Mutating an antibody Fv against ThiS

The target was thiamine biosynthesis protein ThiS from an unclassified Arthrobacter.

Target sequence: MSFTLNGQPRNTVSVSTLKHLITELTGRELTDAGQPIDKKQLGIAVAVNAELVPRTRWVEVTIQNGDDIEILTAVQGG

Starting Fv, numbered sequentially along each chain: VH: EVQLVQSGAEVKKPGASVKVSCKASGYTFTSTSMHWVRQAPGQGLEWMGRINPYDGDTNYAQKFQGRVTMTRDTSISTAYMELSRLRSDDTAVYYCARRSLRYWGQGTLVTVSS VL: QSVLTQPPSVSEAPRQRVTISCSGSSSNSDSFMAHWYQQLPGKAPKLLIYYLKPSDAGVSDRFSGSKSGTSASLAISGLQSEDEADYYCAAGDGSSGGFVFGGGTKLTVL

Here is the predicted structure of the unmutated complex.
Amino acid sequence: MSFTLNGQPRNTVSVSTLKHLITELTGRELTDAGQPIDKKQLGIAVAVNAELVPRTRWVEVTIQNGDDIEILTAVQGG
Amino acid sequence: EVQLVQSGAEVKKPGASVKVSCKASGYTFTSTSMHWVRQAPGQGLEWMGRINPYDGDTNYAQKFQGRVTMTRDTSISTAYMELSRLRSDDTAVYYCARRSLRYWGQGTLVTVSS
Amino acid sequence: QSVLTQPPSVSEAPRQRVTISCSGSSSNSDSFMAHWYQQLPGKAPKLLIYYLKPSDAGVSDRFSGSKSGTSASLAISGLQSEDEADYYCAAGDGSSGGFVFGGGTKLTVL
Repeated sequence: MSFTLNGQPRNTVSVSTLKHLITELTGRELTDAGQPIDKKQLGIAVAVNAELVPRTRWVEVTIQNGDDIEILTAVQGG
Repeated sequence: EVQLVQSGAEVKKPGASVKVSCKASGYTFTSTSMHWVRQAPGQGLEWMGRINPYDGDTNYAQKFQGRVTMTRDTSISTAYMELSRLRSDDTAVYYCARRSLRYWGQGTLVTVSS
Repeated sequence: QSVLTQPPSVSEAPRQRVTISCSGSSSNSDSFMAHWYQQLPGKAPKLLIYYLKPSDAGVSDRFSGSKSGTSASLAISGLQSEDEADYYCAAGDGSSGGFVFGGGTKLTVL
């Protein structure tokens, strides 16, 4: 399996859903509704193939081969 | 540095086929999908389809189903778009673009005339 | 025709601010994410705005995006003659992994 995260190639992943990916990347434990258990704002949005994926859907969205995943936080120039 | 270099301009007769190439460099070719977008003279942009170079999976816009074939050769990091049964309204600049249309090739003019 | 509707042209004086609209017809507003491309004459399109922000450091912060439901706007402040171009909005189509483009807007700086 091969996909892209914020412009960086990723090969085979142990994660299967966006929720699992975001938990791994942020170190933040989330509910199935995508809310942080520590109640501090997460401060991110997630796009898959240039479409937003609302937090409530992260638990059900599986990462597919060729996906272009973008974690949107503070915008930084390239 | 990421580059997408397309094949040169082509002149075709109606009923023929054209195959445009797009050679990629500066990134992992198999990790991002390659898209094809065209633009007729004086007109807007039109998405044609995409290919996933990892497994060769494709999705085509309904308008082009049955006439377009997108392929790739991973050994030379090159994607191809072939459009068959050409007609005069297929005259356009054809672009490849990758990673959700962030990076574009220079364009290939295909002119279809009798 | 396209799902995304743009005005065919807009114009504004130098150093002023202009907005270009992009309206989706019936998309799901929670997933709607418009992107903006600049096309100078004779050139390939260039991604300016990914969603709301400049796509990279080479894009001036005079360009910005905004969203309201299934509508989006590109704002250009401090207009310069170099901003004269065609501007396209685009949105991803998650069912096919494809894209839909607006019809384009020609910007004139008077």

Every structure here, and every gain, loss or lack of change in affinity, was computed rather than measured.

1. The first trial combined light-chain M33Y, Y50W and G92A. Met33 had rested against target Ala47, Ala50, Glu51 and Leu52, and framework Tyr50 against target Ala50, Glu70 and Leu72, while Gly92 only grazed target residues 49–51. The variant was a far poorer predicted binder and could not be placed reliably. Three enlargements near target Ala50 may have overcrowded that patch.

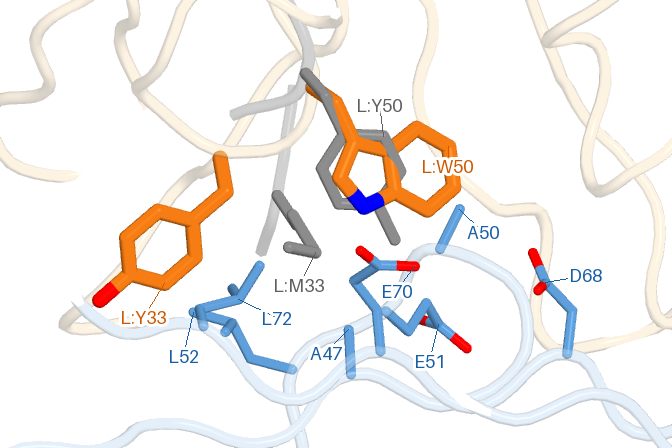
Light-chain M33Y and Y50W overlaid on the parent's pose near target Ala50 and Glu70, with old side chains gray, new ones orange and target residues blue. Each close-up shows one of several predicted models, with close polar atoms joined by dashes; the text goes by what most predictions agree on, which may be fewer bonds.

2. Light-chain P54L replaced a CDR-L2 proline with no lasting target contact, and D93K a CDR-L3 aspartate that brushed target Glu51. Together they were expected to enhance affinity, and the variant became the parent. Neither residue gained contacts, although light-chain Tyr51 now reached target Leu72. Removing a negative charge near Glu51 plausibly helped, but neither mutation was tested alone.

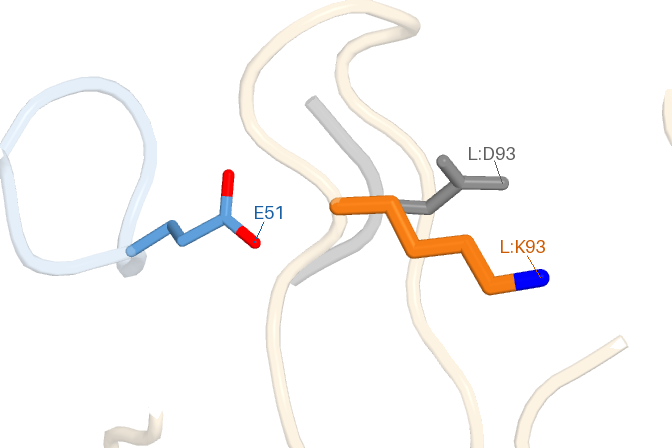
Light-chain D93K with target Glu51.

3. Heavy-chain S31Q came with light-chain Y50R and G94H. Ser31 had touched target Pro9 and made a backbone hydrogen bond to target Thr4, Tyr50 had contacted target Ala50 and Glu70, and Gly94's backbone had hydrogen-bonded to target Glu51. Predicted affinity fell sharply, and no dependable binding mode emerged. Histidine may not have fitted where glycine approached so closely, though any of the mutations could have been responsible.

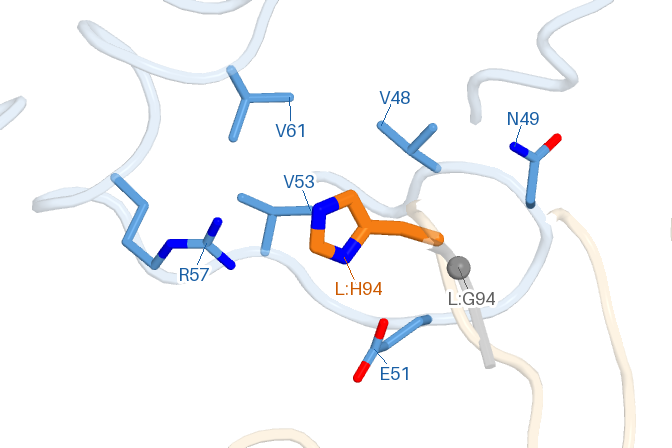
Light-chain G94H near target Asn49, Glu51 and Arg57.

4. Light-chain Y50R was then tried alone, removing the ring that lay against target Ala50 and Glu70. It was expected to reduce affinity greatly. Arg50 formed a salt bridge with Glu70, and light-chain Tyr51 gained contacts. However, heavy-chain Arg102 lost its salt bridge to target Asp68, and light-chain Ser31 its backbone hydrogen bond to target Leu52. The new charge pair apparently cost more in existing interactions than it returned.

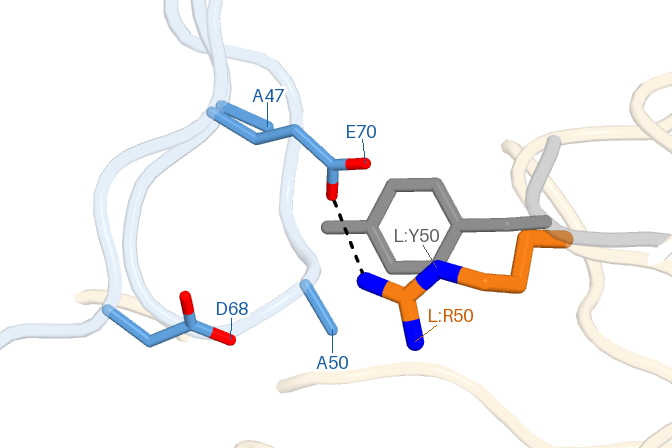
Light-chain Y50R with target Ala47, Ala50, Asp68 and Glu70.

5. Light-chain D30R, F32W and S95I altered the rim, where Asp30 had skimmed target Leu52 and Pro54, Phe32 target Leu52, and Ser95 target Glu51. The result was a poorer predicted binder. The new side chains remained marginal, and light-chain Tyr51 lost target Leu72, so the extra bulk seemed to buy nothing.

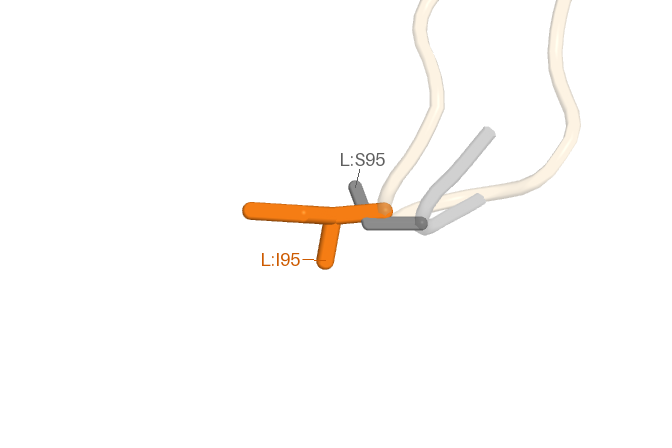
Light-chain S95I, with no target residue near enough to draw.

6. Light-chain G92F put a ring on a CDR-L3 glycine that had lightly touched target Asn49, Ala50 and Glu51. This was expected to reduce affinity. The Fv adopted a different pose in which Phe92 had no consistent target contact, suggesting that the original arrangement lacked room for it.

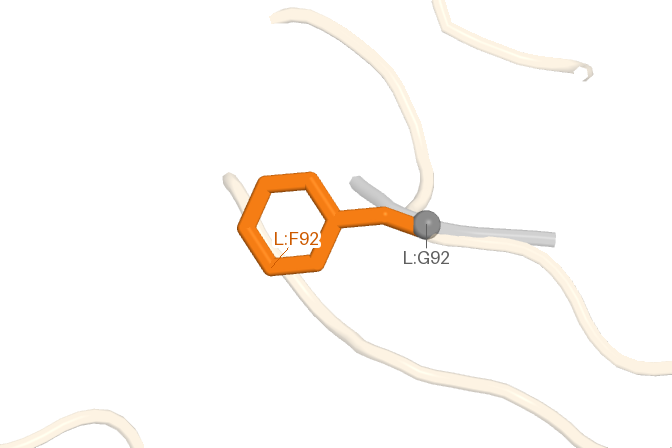
Light-chain G92F, with the parent overlaid on the new pose and no target residue within drawing range.

7. Heavy-chain Y54R replaced a CDR-H2 tyrosine lying against target Ser2 and Asn65. This made a better predicted binder, which became the parent. Arg54 merely brushed Ser2, so the contacts did not explain the gain.

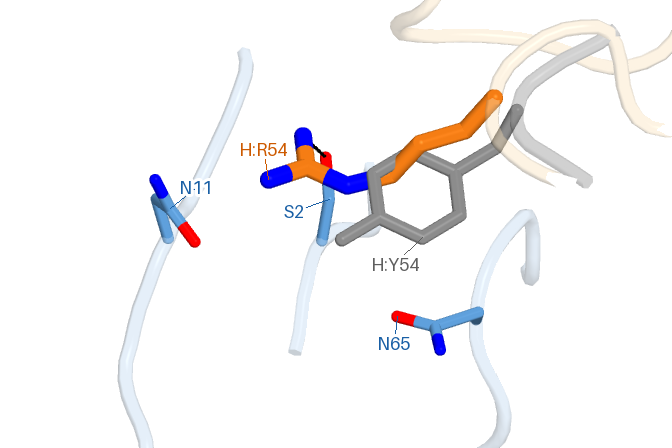
Heavy-chain Y54R with target Ser2, Asn11 and Asn65.

8. Heavy-chain T32S and N52I were combined with light-chain S95G. Thr32 had grazed target Thr4, Asn52 had grazed target Asn65 and Gly66, and Ser95 had no persistent contact. The set was expected to enhance affinity and was carried forward. Ser32 remained peripheral, Ile52 settled against Gly66, and Gly95's backbone hydrogen-bonded to target Asn49. Isoleucine could have suited the exposed backbone at Gly66, and glycine may have let CDR-L3 bend closer, but their contributions were not separated.

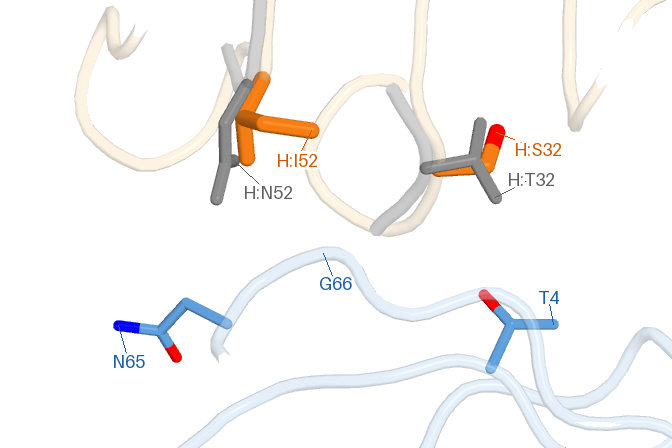
Heavy-chain N52I and T32S with target Thr4, Asn65 and Gly66.

9. Light-chain Y51R was paired with G94I. Tyr51 had covered target Ala47, Ala50, Glu70 and Leu72 and hydrogen-bonded to the Ala50 backbone, while Gly94's backbone had bonded to target Glu51. A far poorer predicted binder resulted, with no trustworthy pose. Either a charge on that largely nonpolar patch or a branched side chain at the glycine could have disrupted the fit.

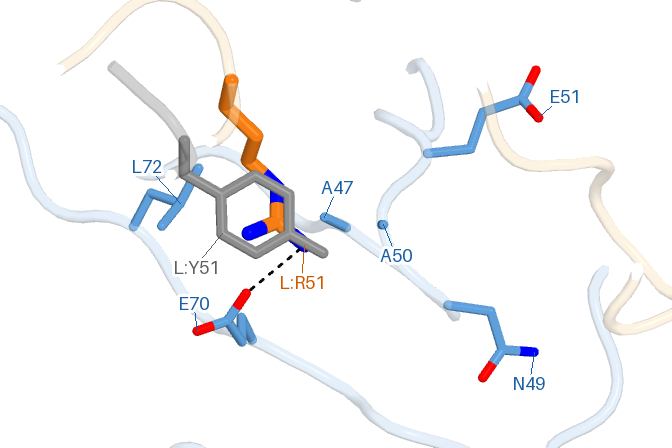
Light-chain Y51R near target Ala47, Ala50, Glu70 and Leu72.

10. This trial joined heavy-chain R54S and R99N with light-chain F32Y. Arg54 had leaned on target Ser2, and Phe32 had skimmed target Leu52. Arg99, in CDR-H3, had contacted target Thr4 and formed salt bridges with target Asp68 and Glu70. The mutations were expected to reduce affinity substantially. Asn99 offered only a hydrogen bond to Thr4, Ser54 brushed target Asn65, and Tyr32 had no stable contact. Losing the salt bridges was the likeliest cause, though it was not isolated.

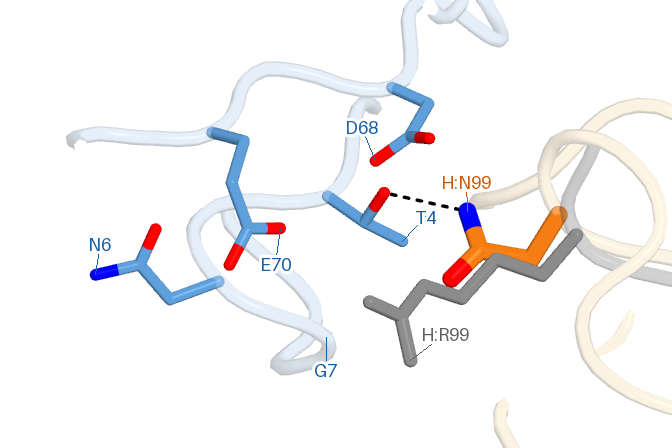
Heavy-chain R99N near target Thr4, Asp68 and Glu70.

11. Heavy-chain R102G accompanied light-chain K53M and G95D. Arg102 had paired with target Asp68 and Glu70, Lys53 had grazed target Leu72, and Gly95's backbone had bonded to target Asn49. This variant was a much poorer predicted binder and lacked a reliable pose. Removing two positive charges and adding a negative one probably suited this acidic surface badly.

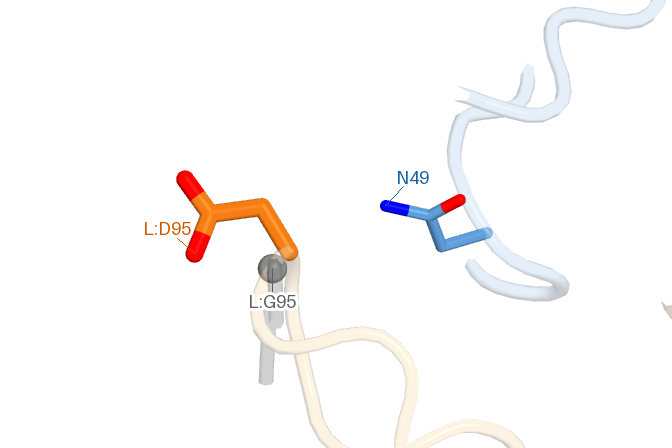
Light-chain G95D overlaid on the parent's pose, with target Asn49.

12. Light-chain Y50G removed a side chain that by now only brushed target Ala50. A large drop in affinity was predicted. Gly50 made no lasting contact, heavy-chain Arg102 lost its salt bridges to target Asp68 and Glu70, and light-chain His35 lost its hydrogen bond to the target Ala50 backbone. Since Y50R had also disturbed Arg102, the tyrosine probably held its neighbours in position.

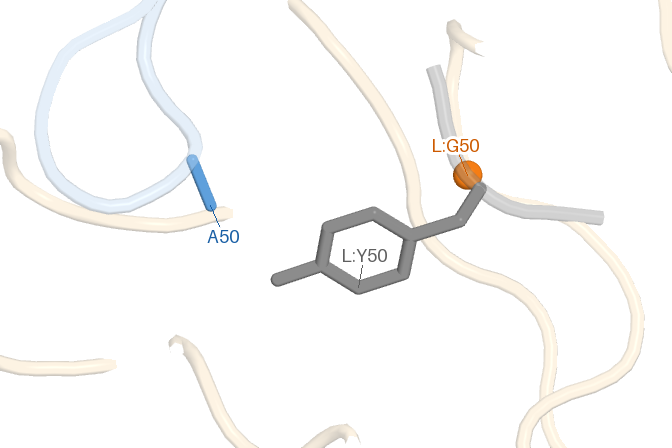
Light-chain Y50G with target Ala50.

13. Light-chain Y51F deleted the hydroxyl from the ring that covered target Ala47, Ala50, Glu70 and Leu72 and hydrogen-bonded to Ala50's backbone. Affinity was expected to fall. Phe51 kept the nonpolar contacts and reached target Leu52, but lost Glu70 and the hydrogen bond, while light-chain His35 stopped packing against Ala50. New hydrogen bonds from light-chain Tyr50 to target Asp68 and light-chain Gly94 to target Asn49 apparently could not replace the hydroxyl's anchoring.

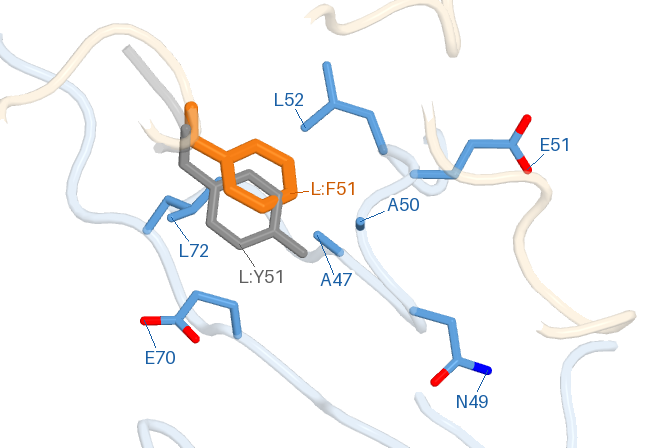
Light-chain Y51F with target Ala47, Ala50, Leu52, Glu70 and Leu72.

14. Light-chain Y51S, L52P and K53S rewrote part of CDR-L2. Tyr51 had spanned target Ala47, Ala50, Glu70 and Leu72, Leu52 had no regular contact, and Lys53 had skimmed target Leu72. The variant was a poorer predicted binder. None of the replacements engaged the target consistently. Heavy-chain Ser33 and Arg54 gained hydrogen bonds to target Gly66 and Ser2, respectively, but packing at both sites was lost. The missing ring probably mattered, although proline could also have reshaped the loop.

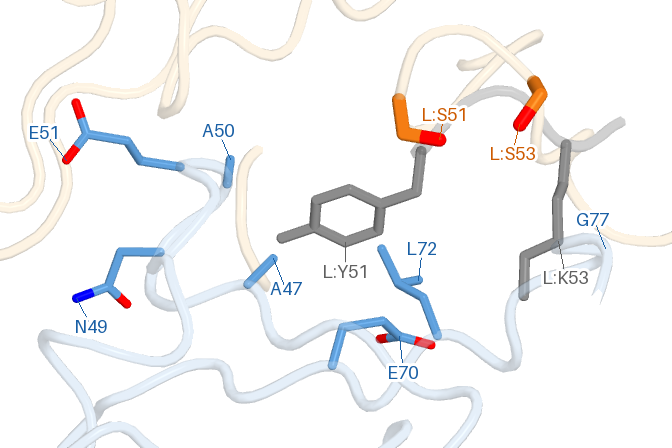
Light-chain Y51S and K53S near target Ala47, Ala50, Glu70 and Leu72.

15. Light-chain S31P and G95R changed residues whose backbones had hydrogen-bonded to target Leu52 and Asn49, respectively. Predicted affinity was essentially unchanged, and the parent was retained. Pro31 lay against Leu52, while Arg95 hydrogen-bonded to target Gln64 and the Asn65 backbone and formed a salt bridge with target Asp67. These gains may simply have offset the two lost backbone bonds.

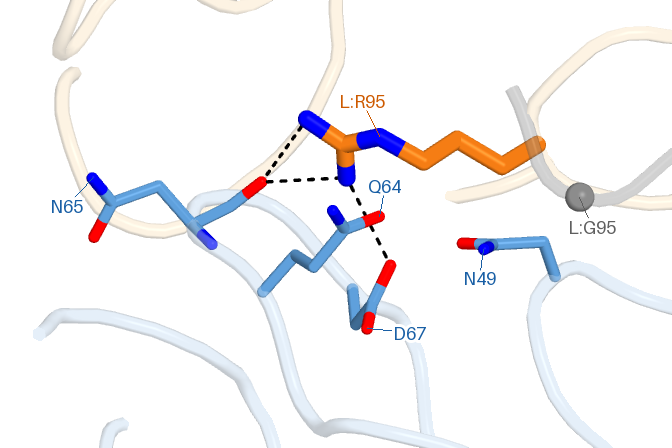
Light-chain G95R with target Asn49, Gln64, Asn65 and Asp67.

The best design came from trial 8 and carried heavy-chain T32S, N52I and Y54R with light-chain P54L, D93K and S95G. It was a far better predicted binder than the starting Fv, with a confidently modelled interface.

Final sequence: VH: EVQLVQSGAEVKKPGASVKVSCKASGYTFTSSSMHWVRQAPGQGLEWMGRIIPRDGDTNYAQKFQGRVTMTRDTSISTAYMELSRLRSDDTAVYYCARRSLRYWGQGTLVTVSS VL: QSVLTQPPSVSEAPRQRVTISCSGSSSNSDSFMAHWYQQLPGKAPKLLIYYLKLSDAGVSDRFSGSKSGTSASLAISGLQSEDEADYYCAAGKGGSGGFVFGGGTKLTVL

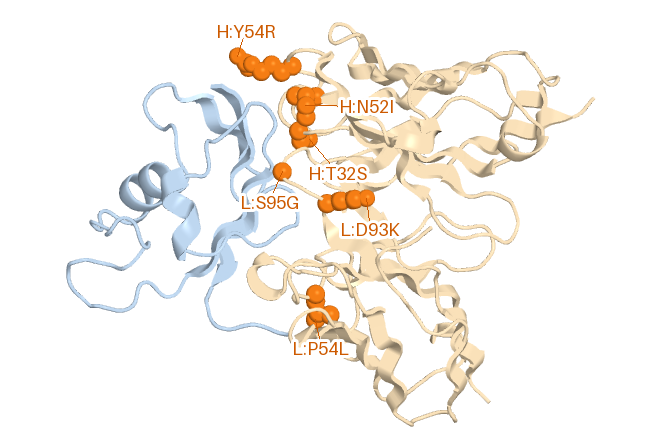
The final complex, with the target pale blue, the binder pale orange and side chains differing from the start as orange spheres.

The predictions favored a binder that met target Asp68 and Glu70 with heavy-chain Arg99 and Arg102, assisted by a hydrogen bond from heavy-chain Ser100. Around target Ala50 and Leu72, they favored light-chain Tyr51, with both ring and hydroxyl, and a supporting tyrosine at light-chain 50. Light-chain His35 and Phe99 enclosed target Ala50, while light-chain Met33 and the Ser31 backbone held target Leu52.

At the edges, the preferred design had heavy-chain Arg54 by target Ser2, heavy-chain Ile52 against target Gly66, and light-chain Lys93 near target Glu51, although only Arg54 was tested alone. Glycine appeared to suit light-chain 92 and 94, whereas light-chain 95 tolerated arginine alongside S31P. The predictions argued against crowding target residues 49–52, removing the CDR-H3 arginines, or replacing either CDR-L2-region tyrosine at light-chain 50 and 51, even to gain a salt bridge.